The target is a 4Fe-4S ferredoxin-type domain-containing protein from Methylothermaceae.

Target sequence: MTATGGKFARVAKIDEARCIGCARCLEACPVDAIVGAPNWMHTVIAAECIGCGLCLPPCPVACIEMLPAPESLRPQTAEERRARSEQAKARYRARRRRLEEEAARHRARLEAKKAALKRRRAV

Starting minibinder: SEKYRRILKEYIREFMEILKLGDKKLRKREMKKLLKKYAKKFAENAEMLRIMFAQHRRQESKILN

Computed backbone of the complex, before any changes:
């Protein structure tokens, strides 16, 4: 039953009162199902969670738990399960693109800073 | 959804800009305006409304404490 259900059988829930806002769970979520910002509380959007549990180990105060998904959030047909899975894949791909773009921008800033420093030293 | 996630990020950014204002009365006035603005944007998403109000209360409580 739960072992055969796999995806969408469980959801992560953050205890918002205990959350310190470190954002490690936000960064760990592969499908961007967590909303928040550094120093703000974080919340799992249950309908977008795939139940992977990757957000739990990084939490320094252990305020995240995996719960059985409520019936309203479980896909009732193969079509619904497929649609939920495709939406999660789309978020995964969008997250990957965002991280790649940010890394490229960071590298470009470092290269610009290095070039500026070389120019100053040559003078 | 992704739409409402983006709106929440904008709310957080504007909240942080209001905190930079030096006048306490102006900060309070702008915070009320901010809350009304984004409550309207989340009006049809009860989960995002709850998240927004919880964020607002929590951050105001930190400032007062």
């Amino acid at each position: 039953m739960t072992a055969t259900g796999g995806k969408f059988a469980r959801v992560a829930k953050i205890d918002e009162a205990r959350c310190i806002g470190c954002a490690r769970c936000l960064e760990a979520c592969p499908v961007d199902a967590i909303v928040g910002a550094p120093n703000w509380m974080h919340t799992v959007i249950a309908a977008e969670c795939i139940g992977c549990g990757l957000c739990l180990p990084p939490c320094p105060v252990a305020c995240i738990e995996m719960l059985p998904a409520p019936e309203s959030l479980r896909p009732q047909t193969a079509e619904e399960r497929r649609a939920r899975s495709e939406q999660a894949k789309a978020r995964y791909r969008a997250r990957r693109r965002r991280l790649e773009e940010e890394a490229a921008r960071h590298r470009a800033r470092l290269e610009a800073k290095k070039a500026a420093l070389k120019r100053r030293r040559a003078v | 959804s992704e739409k409402y996630r983006r709106i929440l990020k904008e709310y957080i950014r504007e909240f942080m800009e209001i905190l930079k204002l030096g006048d306490k009365k102006l900060r309070k006035r702008e915070m009320k305006k901010l809350l009304k603005k984004y409550a309207k944007k989340f009006a049809e998403n009860a989960e995002m409304l709850r998240i927004m109000f919880a964020q607002h209360r929590r951050q105001e409580s930190k400032i007062l404490n």

All structures and binding outcomes here were predicted by computer, not measured.

## Variant 1

M16→L changed a residue in the binder's first helix that packed against target W40. The variant was predicted to bind more weakly than the template (the best design so far, here the starting one). Leucine still touched W40, but binder R5 lost its salt bridge to target E48, and binder Q59 its hydrogen bond to the target N39 backbone. The shorter, branched side chain may have seated the helix differently.

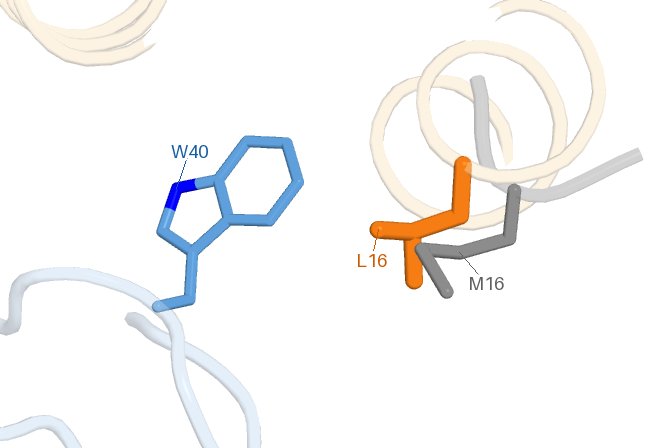
M16→L beside target W40, with the old side chain gray, the new one orange and the target blue. These views use one predicted model apiece and draw its polar contacts as dashes; the text follows the consensus of the predictions, so the two can differ.

## Variant 2

Q55→R/Q59→V replaced two glutamines in the binder's third helix. Both touched target W40 and hydrogen-bonded to the target backbone, Q55 at M41 and Q59 at N39. The pair yielded a far less firm predicted grip than the template's. No reliable pose emerged; losing those bonds may have mattered, but the two changes could not be separated.

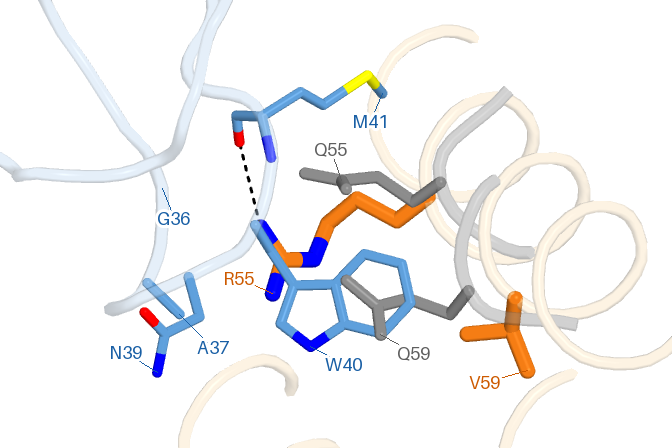
Q55→R/Q59→V near target N39, W40 and M41.

## Variant 3

R50→K changed a third-helix arginine that formed a salt bridge with target E16. The prediction: a much worse binder, with no dependable pose. Lysine kept the charge, so arginine's reach or its several hydrogen-bond donors probably mattered too.

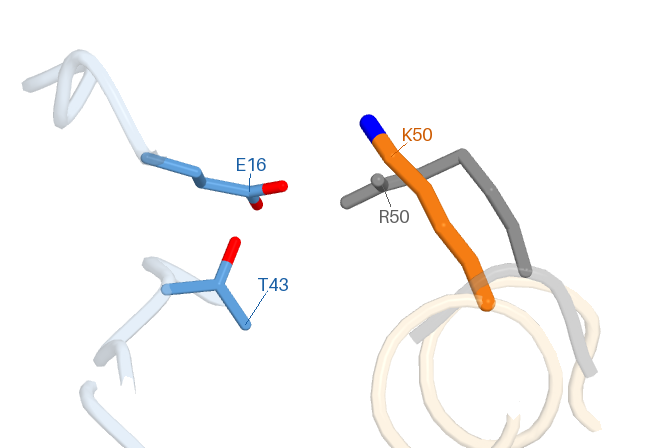
R50→K near target E16 and T43.

## Variant 4

R50→N put a short, neutral residue in place of the same partner of target E16. Relative to the template, it greatly weakened the predicted association. The pose was again uncertain, consistent with this template relying on arginine to reach the glutamate.

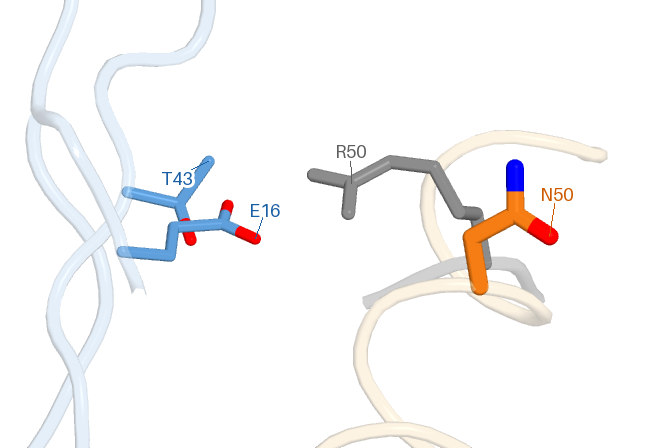
R50→N near target E16 and T43, with the variant overlaid on the template's pose.

## Variant 5

A54→L enlarged a third-helix residue that rested against target M41. The binder's modelled hold became much looser. Without a trustworthy pose the cause was unclear, though a branched, nonpolar group may fit poorly so near the charged target E16.

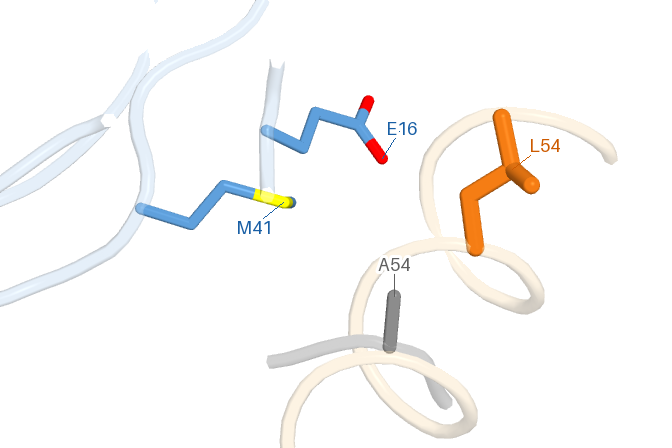
A54→L near target E16 and M41.

## Variant 6

M48→V changed a third-helix residue that only grazed target I45. This binder was predicted to be weaker than the template, and its placement was uncertain. So marginal a contact hardly explained the loss; valine's poor helix-forming tendency may have contributed.

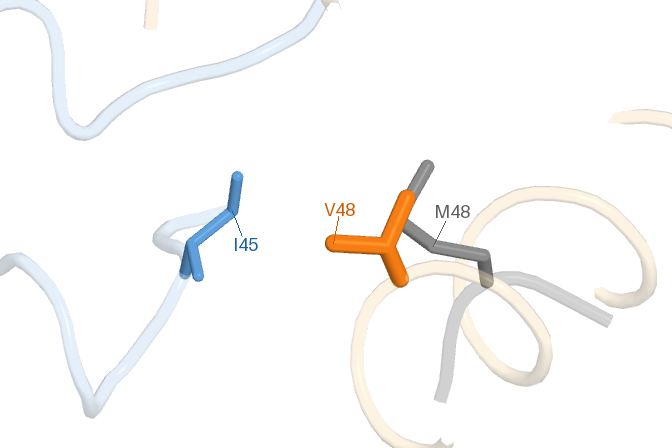
M48→V beside target I45.

## Variant 7

R5→L/I12→M/Q59→N altered three binder residues. R5 had touched target V35, hydrogen-bonded to the D32 backbone and paired with E48; I12 had packed on target A37 and W40; Q59 had contacted target N39 and W40. Together the changes yielded a less firm predicted grip. L5 lay against target V35 and I45, M12 against G36 and W40, and N59 made no lasting contact. The new nonpolar contacts apparently did not repay the lost polar ones.

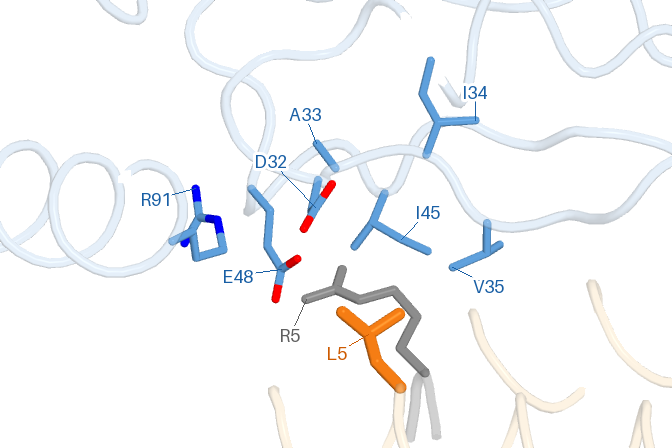
R5→L among target residues including D32, V35, I45 and E48.

## Variant 8

M16→E put an acid in place of the binder methionine lying against target W40. The prediction: a better binder, which became the template. Glutamate kept the packing and added a hydrogen bond to W40, presumably at the ring NH. That likely explained the gain, since leucine could offer only packing.

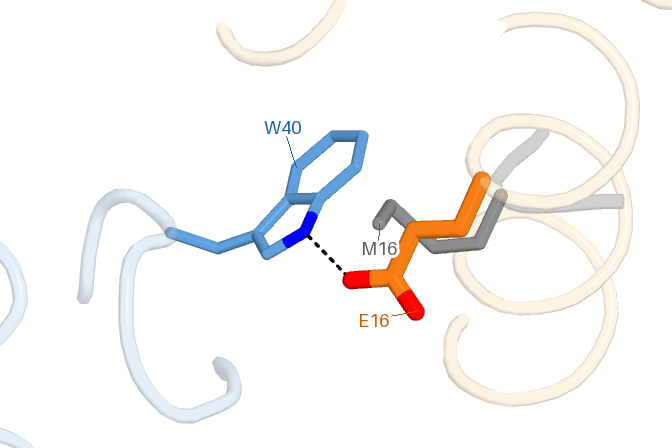
M16→E beside target W40.

## Variant 9

R58→V removed a third-helix arginine that packed on target M41 and hydrogen-bonded to the backbone of target E16 and C19. It greatly weakened the predicted association relative to the template. Valine kept only the M41 contact, the binder shifted, and its first helix lost contacts with target E48 and A37. Arginine's backbone bonds had probably anchored the pose.

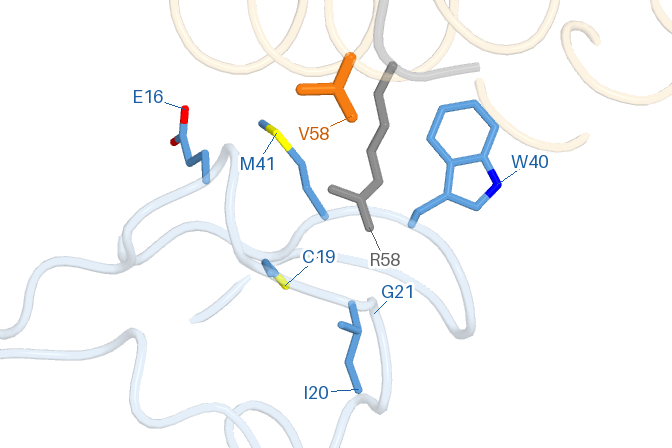
R58→V near target E16, C19 and M41.

## Variant 10

Q55→H changed the binder glutamine that packed on target W40 and M41 and bonded to the M41 backbone. The computed hold was much looser than the template's. No convincing pose was found; in this template, histidine may have been unable to replace that backbone bond.

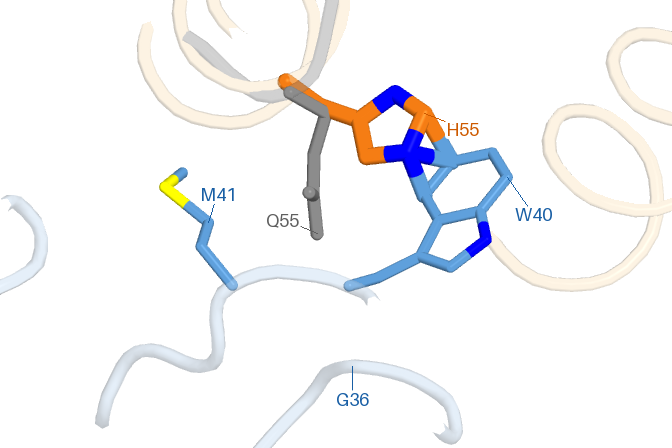
Q55→H near target G36, W40 and M41.

## Variant 11

S1→K/E16→F/Q55→L replaced three binder residues that hydrogen-bonded to target E48, W40 and M41, respectively. The variant was predicted to be far weaker than the template and had no reliable pose. Phenylalanine and leucine side chains cannot make such bonds, a plausible cause, though no single change could be blamed.

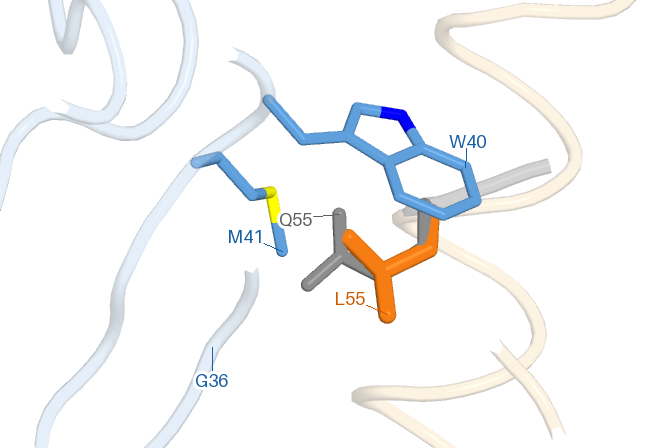
Q55→L near target G36, W40 and M41.

## Variant 12

E2→K/A54→I/Q55→I changed binder E2, which had no stable target contact, and two residues lying against target M41. It yielded a far less firm modelled grip than the template's. The binder took a different pose, in which none of the three new residues steadily touched the target. Adjacent isoleucines may have suited the M41 site poorly.

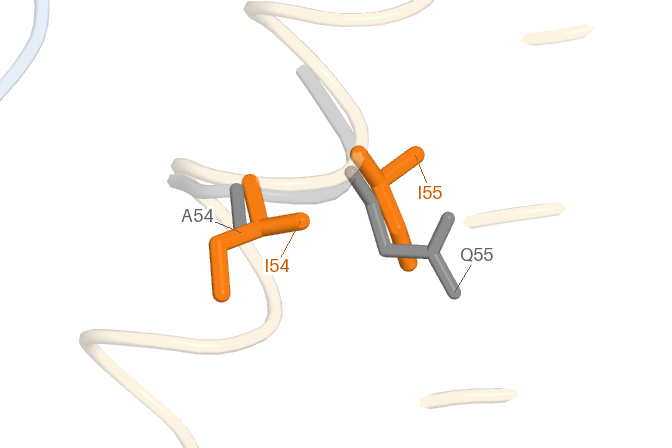
A54→I/Q55→I with the template overlaid on the new pose, and no target residue close enough to draw.

## Variant 13

M48→R/A54→I/R58→Y changed the third-helix residues that brushed target I45, rested on M41 and bonded to the E16 and C19 backbone. The prediction: a much worse binder, with no dependable pose. Losing R58 was a likely contributor, given variant 9, but all three positions had been sensitive to single changes.

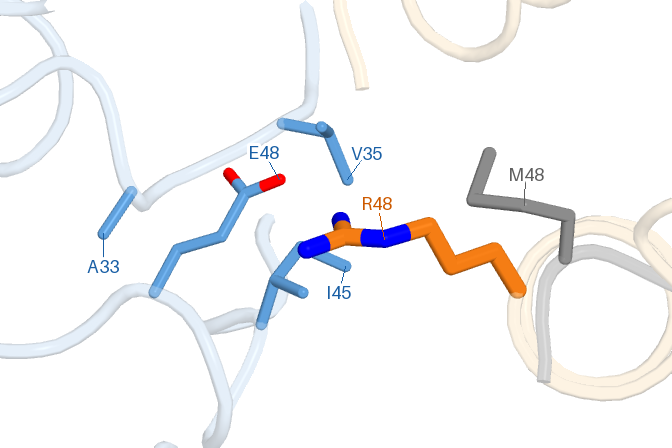
M48→R near target V35, I45 and E48, with the variant overlaid on the template's pose.

## Variant 14

L8→F/A54→R changed binder residues that packed on target V35 and M41, respectively. The pair strengthened the predicted association and became the template. F8 covered target V35 and G36, while R54 formed a salt bridge with target E16. Binder S1 gained contacts with target D32, E48 and R91, as binder R5 lost its own with D32 and E48. Position 54 evidently had room for a long side chain, and charge may have suited it better than leucine's nonpolar bulk, but either change could have driven the gain.

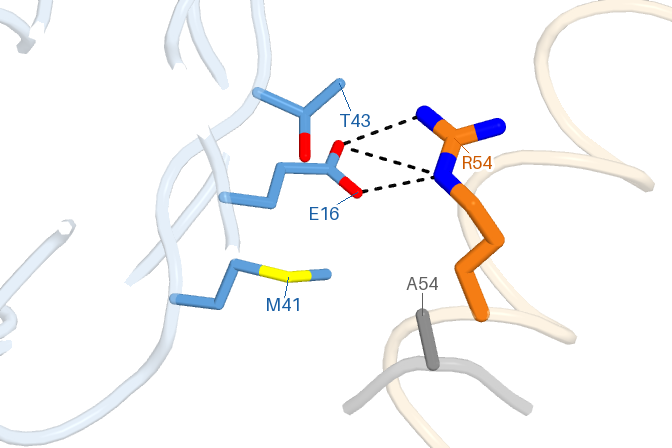
A54→R near target E16, M41 and T43.

## Variant 15

K9→D/A46→P/Q55→H changed two binder residues without steady target contacts, along with the glutamine bonded to the target M41 backbone. The modelled hold was tighter, and the variant became the template. H55 packed on target W40 and M41 and hydrogen-bonded to T43. D9 just brushed target G36, and P46 made no lasting contact. Binder R5 gained a salt bridge to target D32, while S1 lost hydrogen bonds to D32 and E48.

Q55→H alone had fared badly in variant 10, so its effect apparently depended on context, whether the two accompanying changes or the inherited F8 and R54.

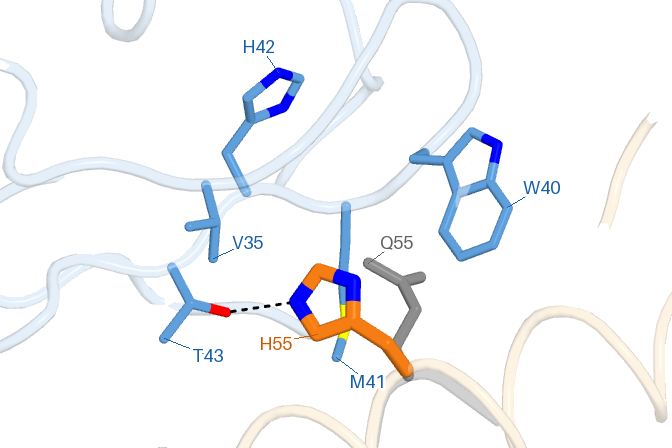
Q55→H near target W40, M41 and T43.

## Variant 16

F8→Y added a hydroxyl to the binder ring packed on target V35. This binder was predicted to be weaker than the template, which was kept. Tyrosine still touched V35, but the pose shifted, parting binder Y11 from target W40 and binder I12 from G36 and A37. The hydroxyl may have been hard to accommodate on this nonpolar patch.

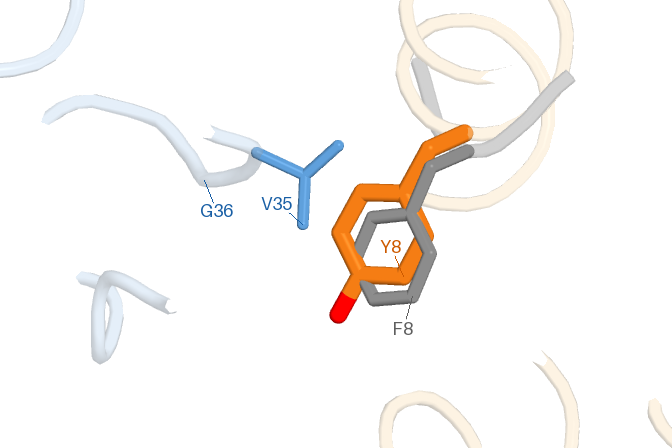
F8→Y beside target V35 and G36.

## Final design

Variant 15 was the best overall, carrying L8→F/K9→D/M16→E/A46→P/A54→R/Q55→H. It was predicted to bind far better than the starting design, with a confidently modelled interface.

Final sequence: SEKYRRIFDEYIREFEEILKLGDKKLRKREMKKLLKKYAKKFAENPEMLRIMFRHHRRQESKILN

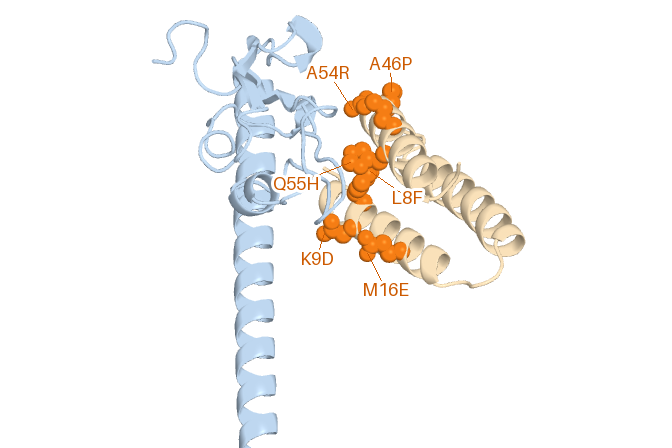
The final complex, with the target pale blue, the binder pale orange and the changed side chains as orange spheres.

## What the target wants

The predictions favored enclosing target W40 between two binder helices. The first supplied nonpolar and aromatic packing, with F8 on target V35 and Y11, I12 and F15 on W40. Glutamate at binder position 16 added a hydrogen bond to W40, and binder R5 paired with target D32.

On the third helix, the predictions favored side chains able to hydrogen-bond: R54 to the target E16 side chain, R58 to its backbone, K62 to the N39 backbone, and H55 to T43, though histidine worked only alongside other changes. Binder M48 and I51 covered target I45, and binder E47 bonded to the target backbone at A46 and A47. Binder R50 tolerated neither replacement tried, although it had no steady contact in the final model.

The predictions disfavored replacing R58, branched nonpolar residues at binder positions 16, 48 and 54, and tyrosine at 8. Every variant that put an aliphatic residue in place of a polar contact was predicted to bind worse.